Engineer: Which surface of the target does the binder cover?

Analyst: A mostly helical face, plus the chain's two ends, of a four-helix bundle copper-binding protein from Algoriphagus. All the structures and changes in binding here come from computation, not measurement.

Engineer: The target sequence is: MNTVNKITSSLIESCELCIDACVRCIDSCKGKPGMADCIKYCERCVDSCKDCIAANESSSLDRAVAMQHCVDACYNCAKECEKHEHDACIKCAEACRACIAECEMMLA

The starting design, a 69-residue minibinder, is: MSEEEEERLELKKAFLVVLPVMILKKRGYSEEEIERIKEKLIKAAEEMDDEEVRRAIREAREELYEMDQ

Predicted starting complex, target first:
């Protein structure tokens, strides 16, 4: 495995973990009052992380667009989820912030 | 410079195009104006070293996030 594959593999894993945490959060929040925004942001975060993974084979410009959209979505999702004490929300926010940190490390 | 560092630098330079374009879109610039500025940004980034690129990314992200407040 070359160096490029190791770097992109770490981001892809982080995006996959974030997707999993957001999906679980959505499922946990369904039908609960006051959780509509949390579900909305988690859904947007899932879409952005999938786009980020899909952009892995794309041009540097397309990758950067997808990464920045993913950072923005993860930030908003984490910010909303942190308002709640539910275990799934806490874990989702942690995964979102880890994904943000991974993107930032790629740019450091 | 290693291959990893070169590829990261190329990705960082791409952010120097993408982040200002996002800022311009939020400010209401036309697609034609944005495309002209985008071409200039790509050329300018080609000449920057890693330190210049990291600083410029940080400044652009701060501006973008302040606009979202």
């Amino acid at each position: 495995m070359n160096t490029v594959n190791k770097i992109t593999s770490s981001l892809i894993e982080s995006c996959e973990l974030c997707i999993d945490a957001c999906v679980r959060c959505i499922d946990s929040c369904k039908g609960k009052p006051g959780m509509a925004d949390c579900i909305k942001y988690c859904e947007r975060c899932v879409d952005s992380c999938k786009d980020c993974i899909a952009a892995n084979e794309s041009s540097s410009l397309d990758r950067a667009v997808a990464m920045q959209h993913c950072v923005d979505a993860c930030y908003n999702c984490a910010k909303e989820c942190e308002k709640h004490e539910h275990d799934a929300c806490i874990k989702c926010a942690e995964a979102c912030r880890a994904c943000i940190a991974e993107c930032e490390m790629m740019l450091a | 410079m290693s291959e990893e560092e070169e590829e990261r630098l190329e990705l960082k330079k791409a952010f120097l195009v993408v982040l200002p374009v996002m800022i311009l879109k939020k400010r209401g610039y036309s697609e034609e104006e944005i495309e002209r500025i985008k071409e200039k940004l790509i050329k300018a980034a080609e000449e920057m070293d890693d330190e210049e690129v990291r600083r410029a990314i940080r400044e652009a992200r701060e501006e973008l996030y302040e606009m979202d407040q």

How do they meet?

Analyst: The binder's first helix lays Leu11, Ala14, Phe15, Val17, Val18, Leu19 and Met22 along the target's Ser60 to Gln68 stretch, with Phe15 also reaching target Leu107. Binder Arg8 and Lys12 hydrogen-bond to the backbone at the target's C-terminus. From the third helix, Arg61 forms a salt bridge with target Glu104.

Engineer: Does F15Y+V17A+V18R+L19Y render the binder less effective at binding the target?

Analyst: Yes, far less effective, by prediction, and no reliable complex emerges. These first-helix residues originally cover target Leu61, Ala64, Val65, Met67, Gln68 and Leu107. Adding hydroxyls and a charge to that largely nonpolar patch may be costly, but no single swap can be blamed. The starting design remains the running best.

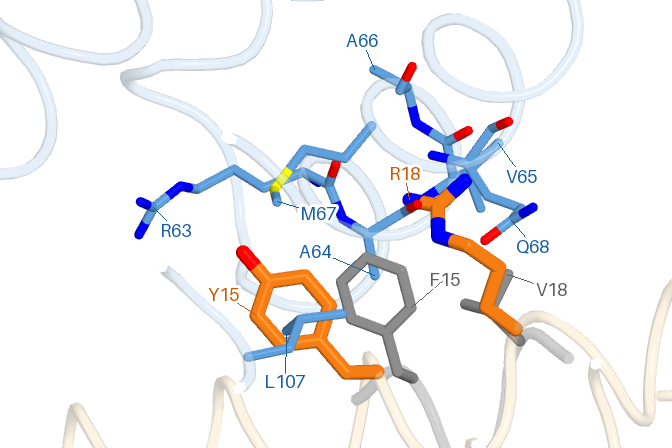
F15Y and V18R laid onto the earlier pose near target Ala64, Val65, Met67 and Leu107, with old side chains gray, new ones orange and target residues blue. Dashes in these pictures mark polar contacts in a single prediction; a bond that most other predictions lack is treated as absent in the text.

Engineer: Does M22R make this a weaker binder?

Analyst: Yes, much weaker in the prediction, so it is dropped. Met22, on the first helix, rests against target Gln68, whereas arginine forms a salt bridge with target Asp72. An exposed ion pair competes with water and may not repay the lost packing.

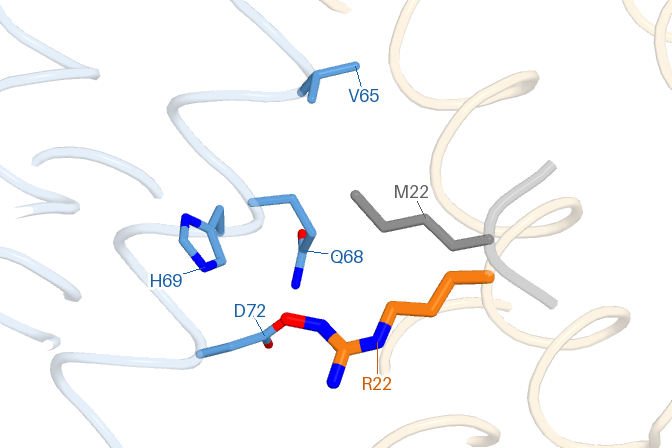
M22R with target Val65, Gln68, His69 and Asp72.

Engineer: Does the V53L mutant bind more tightly than the running best?

Analyst: Yes, it is predicted to bind far more tightly, and it becomes the running best. Neither valine nor leucine at this third-helix position touches the target steadily. Elsewhere, binder Glu7 trades contact with target Val4 for a salt bridge to Arg63, and binder Leu11 gains target Met106. Leucine favors helices more than valine does and may settle the binder's fold, though that is an inference.

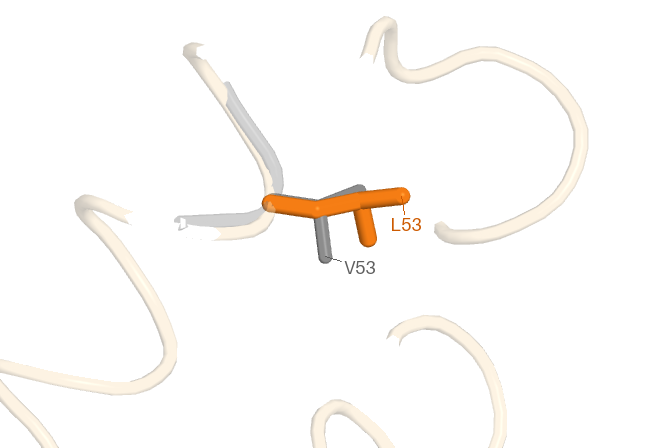
V53L, with no target residue close enough to draw.

Engineer: Is E10H+L11W+V18F+M22S better, worse or the same for binding?

Analyst: Far worse, as computed, with no trustworthy placement, so it is set aside. On the first helix, Glu10 only grazes target Ser60, but Leu11 fits against target Met67, Met106 and Leu107, Val18 against Leu61, Ala64 and Val65, and Met22 against Val65 and Gln68. Large rings could crowd those sites while serine leaves a gap, but the effects cannot be separated.

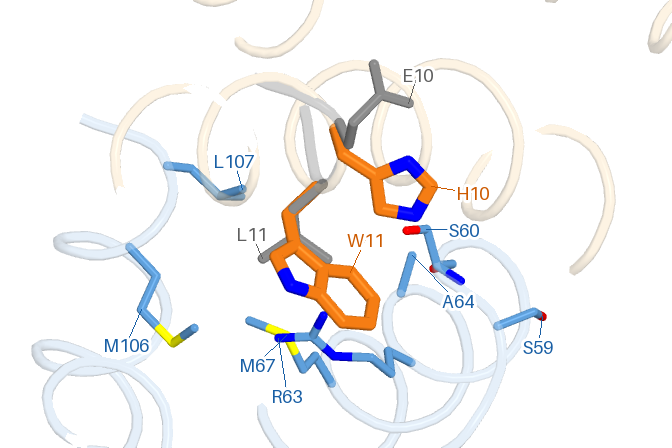
L11W and E10H laid onto the earlier pose near target Ser60, Arg63, Met67, Met106 and Leu107.

Engineer: Is it correct that R8K+F15I+M22A+R61N outperforms the running best?

Analyst: Incorrect; it is predicted to underperform badly and is discarded. No dependable pose is found. In the running best, binder Arg8 hydrogen-bonds to the backbone of target Met105, Met106 and Ala108, binder Arg61 bonds to target Gln68, and Phe15 and Met22 supply packing. Every replacement is smaller, so several contacts may weaken together.

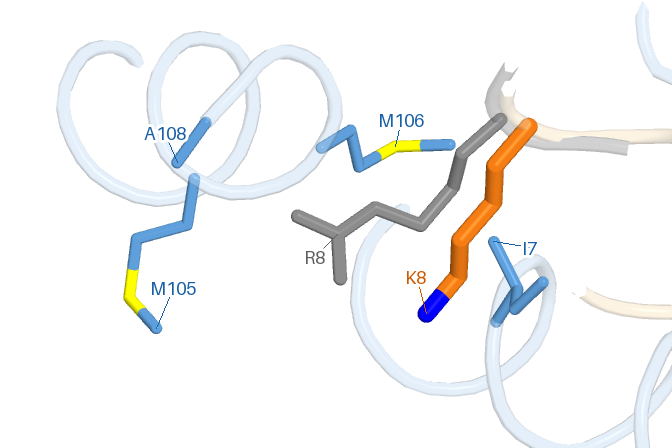
R8K laid onto the earlier pose near target Ile7, Met105, Met106 and Ala108.

Engineer: Does F15M render the binder less effective?

Analyst: Yes, less effective in the model, so Phe15 stays. Its ring spans target Ala64, Met67 and Leu107. Methionine keeps two of those but loses Met67, and the mutant falls short even though binder Leu11 gains target Ala64 and binder Arg61 regains Glu104. A broad, rigid ring probably fills this site better than a flexible chain.

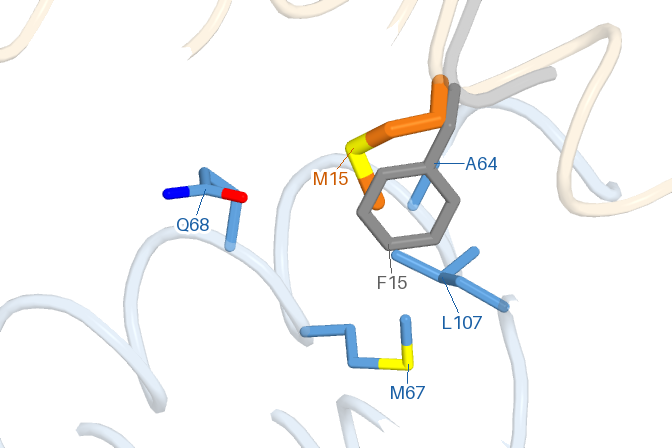
F15M with target Ala64, Met67, Gln68 and Leu107.

Engineer: Does K12R make it a weaker binder?

Analyst: Yes, predicted binding is weaker, and lysine is retained. Lys12, on the first helix, lies against target Leu107 and hydrogen-bonds to Ala108's backbone. Arginine keeps both and adds a bond to Leu107's backbone. However, binder Leu11 exchanges target Met106 and Leu107 for Arg63, and binder Arg8 loses its bond to Met106. The larger head group may gain its bond at its neighbors' expense.

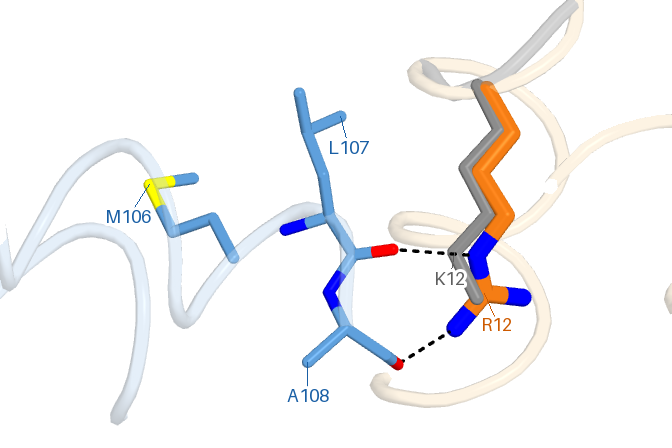
K12R with target Met106, Leu107 and Ala108.

Engineer: Does the E6R mutant bind more tightly than the running best?

Analyst: No, computed binding is essentially unchanged, and the swap is not kept. Neither side chain at this first-helix position makes lasting contact with the target, which may be why reversing the charge matters so little.

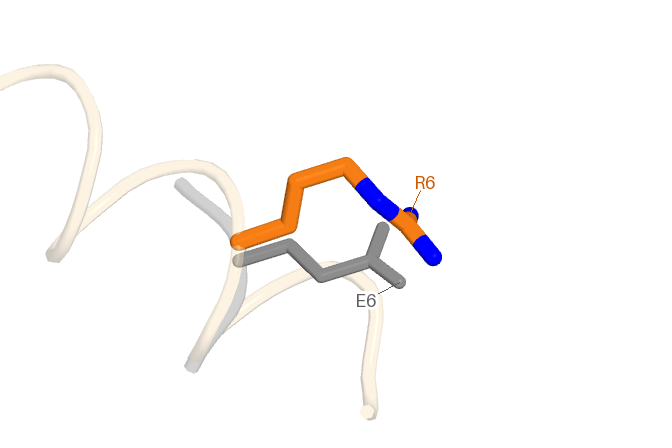
E6R, with no target residue near enough to show.

Engineer: With Leu53 in place, is M22R better, worse or the same?

Analyst: Far worse by prediction, so Met22 stays. Here methionine touches both Val65 and Gln68 of the target, and arginine again gives that up for a salt bridge with Asp72. The same result in two backgrounds suggests that packing is worth more here than the ion pair.

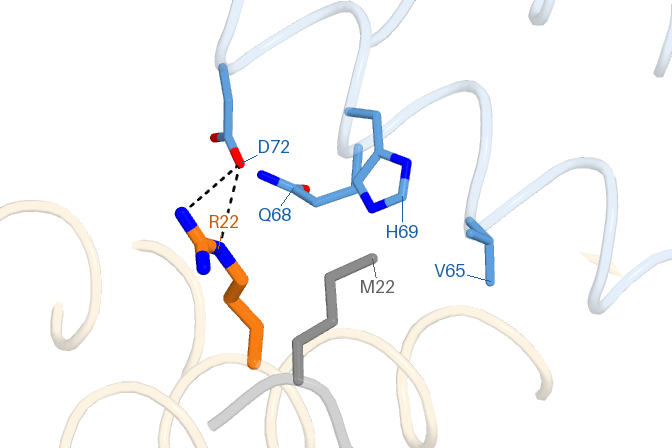
M22R in the Leu53 design, with target Val65, Gln68, His69 and Asp72.

Engineer: Is it correct that I57K outperforms the running best?

Analyst: Incorrect; it is expected to bind far less well and is rejected. The model cannot place it reliably. Ile57, on the third helix, only brushes target Leu107, so lost contact hardly explains this. Lysine may put a charge somewhere poorly hydrated, between the binder's helices or at the interface.

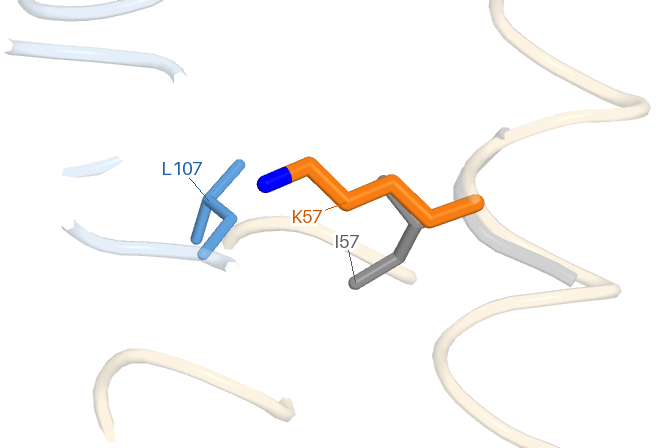
I57K laid onto the earlier pose beside target Leu107.

Engineer: Does L11I+A14V+F15R+V18A render the binder less effective?

Analyst: Yes, far less so in the prediction, and the running best stands. No convincing complex forms. These swaps alter the first-helix strip covering target Ser60, Leu61, Ala64, Val65, Met67, Met106 and Leu107. Two add branching near the backbone, one replaces a ring with a charge, and one removes bulk. Any could contribute.

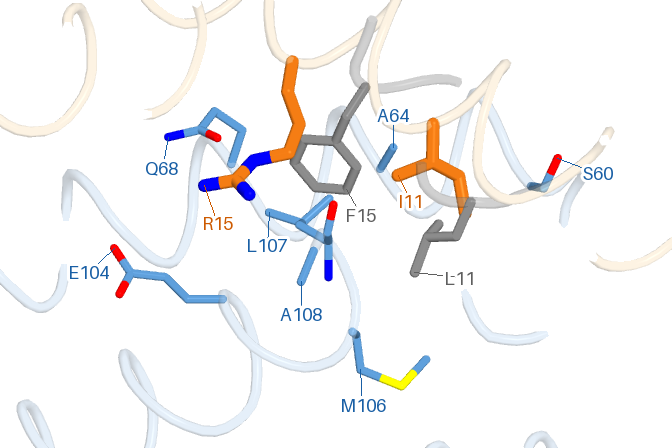
L11I and F15R with target Ser60, Ala64, Gln68, Met106 and Leu107.

Engineer: Does E3D+R8M+E10K+Y65S make it a weaker binder?

Analyst: No, predicted binding is about the same, and none is carried forward. Binder Met8 replaces arginine's backbone hydrogen bonds with nonpolar contact to target Ile7 and Met106. Binder Lys10 leans on target Ser60, Asp3 skims Thr3, and Ser65 loses tyrosine's faint touch on Val71. Binder Glu4 and Glu7 gain contacts near the target's N-terminus, while Leu11 and Lys12 lose some at its C-terminus. Gains and losses may cancel, but Arg8's bonds appear dispensable in this combination.

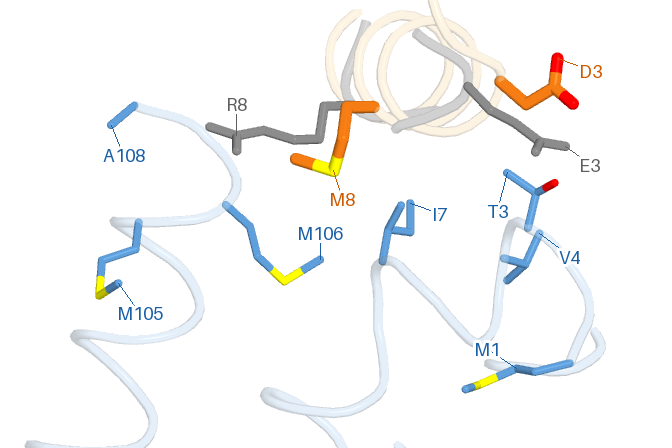
R8M and E3D with target Thr3, Val4, Ile7, Met105, Met106 and Ala108.

Engineer: Does the K12H mutant bind more tightly than the running best?

Analyst: No; modelled binding is far weaker, so Lys12 remains. Histidine still touches target Leu107, but its backbone hydrogen bond goes to Leu107 instead of Ala108. That modest change hardly accounts for the drop. Since arginine also falls short, lysine's slim shape and reach together may suit this spot.

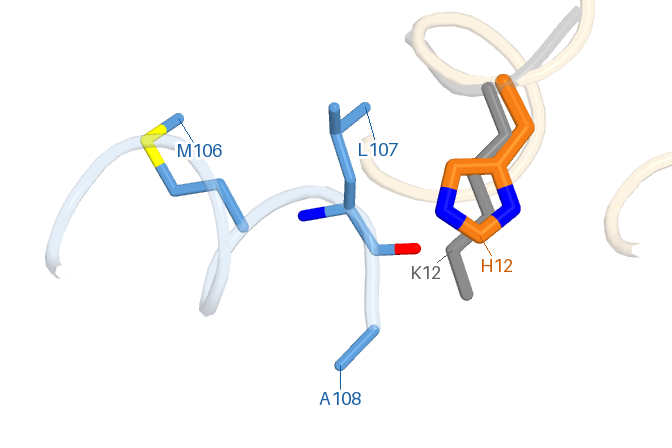
K12H with target Met106, Leu107 and Ala108.

Engineer: Is R8M+R54K+R61F+Y65R better, worse or the same?

Analyst: Better, according to the prediction, and it becomes the running best. On the third helix, Phe61 replaces arginine's hydrogen bond to target Gln68 with packing against Val71, Ile100, Cys103 and Glu104. Binder Arg65 forms a salt bridge with target Glu104, where tyrosine only grazed Val71. Lys54 keeps arginine's contact with target Ala108, while Met8 gives up the backbone bonds and only skims Met106 and Leu107.

The binder also shifts. Its Glu7 trades the Arg63 salt bridge for a backbone hydrogen bond with target Ser60, Leu11 exchanges Met106 for Ser60 and Arg63, and Lys12 loses its Ala108 bond. A ring on a nonpolar patch with an ion pair beside it is a plausible source of the gain, but no mutant isolates either.

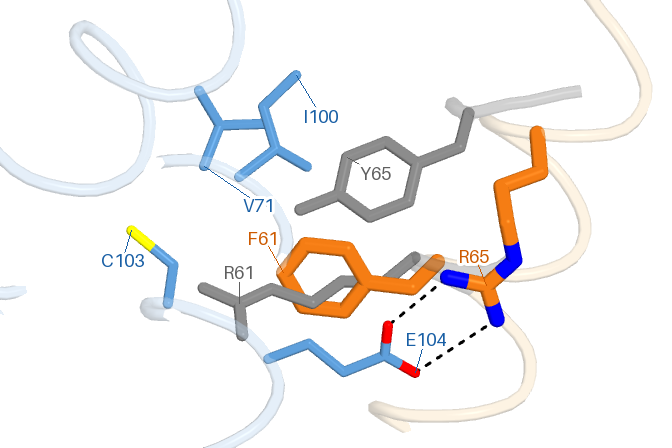
R61F and Y65R, with the old binder laid onto the new pose, near target Val71, Ile100, Cys103 and Glu104.

Engineer: Is it correct that E4Q+K12I+I57L+R65T outperforms the running best?

Analyst: Incorrect; it is predicted to do far worse, with no credible pose, and is dropped. Beforehand, binder Glu4 hydrogen-bonds to target Asn2, Lys12 and Ile57 both touch target Leu107, and Arg65 pairs with target Glu104. Threonine cannot form that salt bridge and the packing around Leu107 may suffer, but the blame cannot be divided.

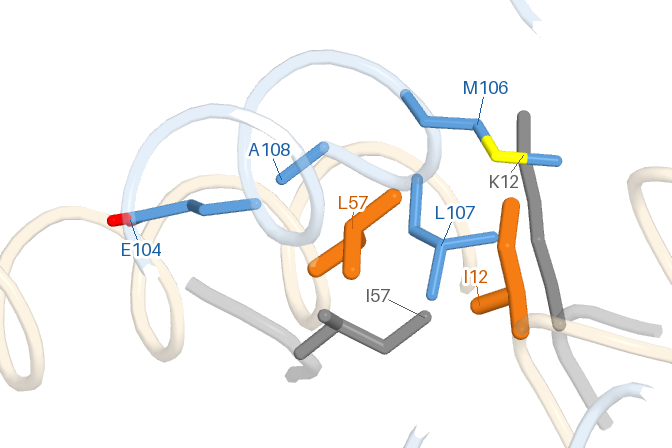
I57L and K12I laid onto the earlier pose near target Glu104, Met106, Leu107 and Ala108.

Engineer: Does A14M render the binder less effective?

Analyst: Yes, far less effective as modelled, and alanine stays. The mutant has no reliable docking position. Ala14, on the first helix, sits against target Leu61, and methionine is probably too long for that gap.

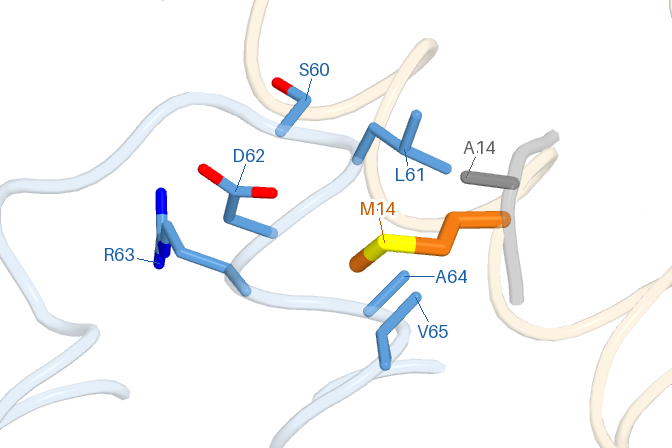
A14M laid onto the earlier pose near target Ser60, Leu61, Arg63 and Ala64.

Engineer: Which design is best overall?

Analyst: The one carrying R8M+V53L+R54K+R61F+Y65R, predicted to bind far better than the start, with a confidently modelled interface.

Its sequence is: MSEEEEEMLELKKAFLVVLPVMILKKRGYSEEEIERIKEKLIKAAEEMDDEELKRAIREAFEELREMDQ

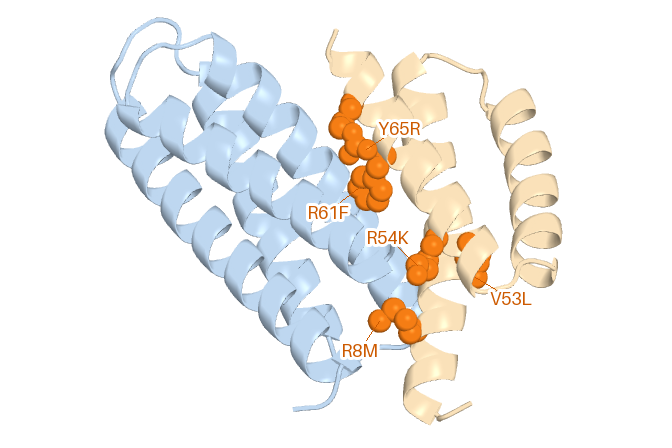
The final complex, with the target pale blue, the binder pale orange and side chains that differ from the start as orange spheres.

Engineer: What does this target want from a binder?

Analyst: The predictions favor a closely fitted nonpolar strip across target Leu61, Ala64, Met67, Gln68 and Leu107. On the binder, that means a small residue at 14, an aromatic ring at 15 and methionine at 22, alongside Leu11 and Val18, which change only in groups. They also favor Lys12 and Ile57 beside target Leu107, and Leu53 away from the interface.

The best design adds Phe61 against target Val71, Ile100 and Cys103, and Arg65 paired with Glu104, though their support is shared with other swaps. At the rim, binder Lys26 and Asp68 form salt bridges with target Asp72 and Arg97, and neither is tested by a swap.

The predictions argue against bulk at binder position 14, arginine at 22, lysine at 57, and arginine or histidine at 12. On this surface, an added salt bridge or hydrogen bond is not expected to pay if it costs existing packing.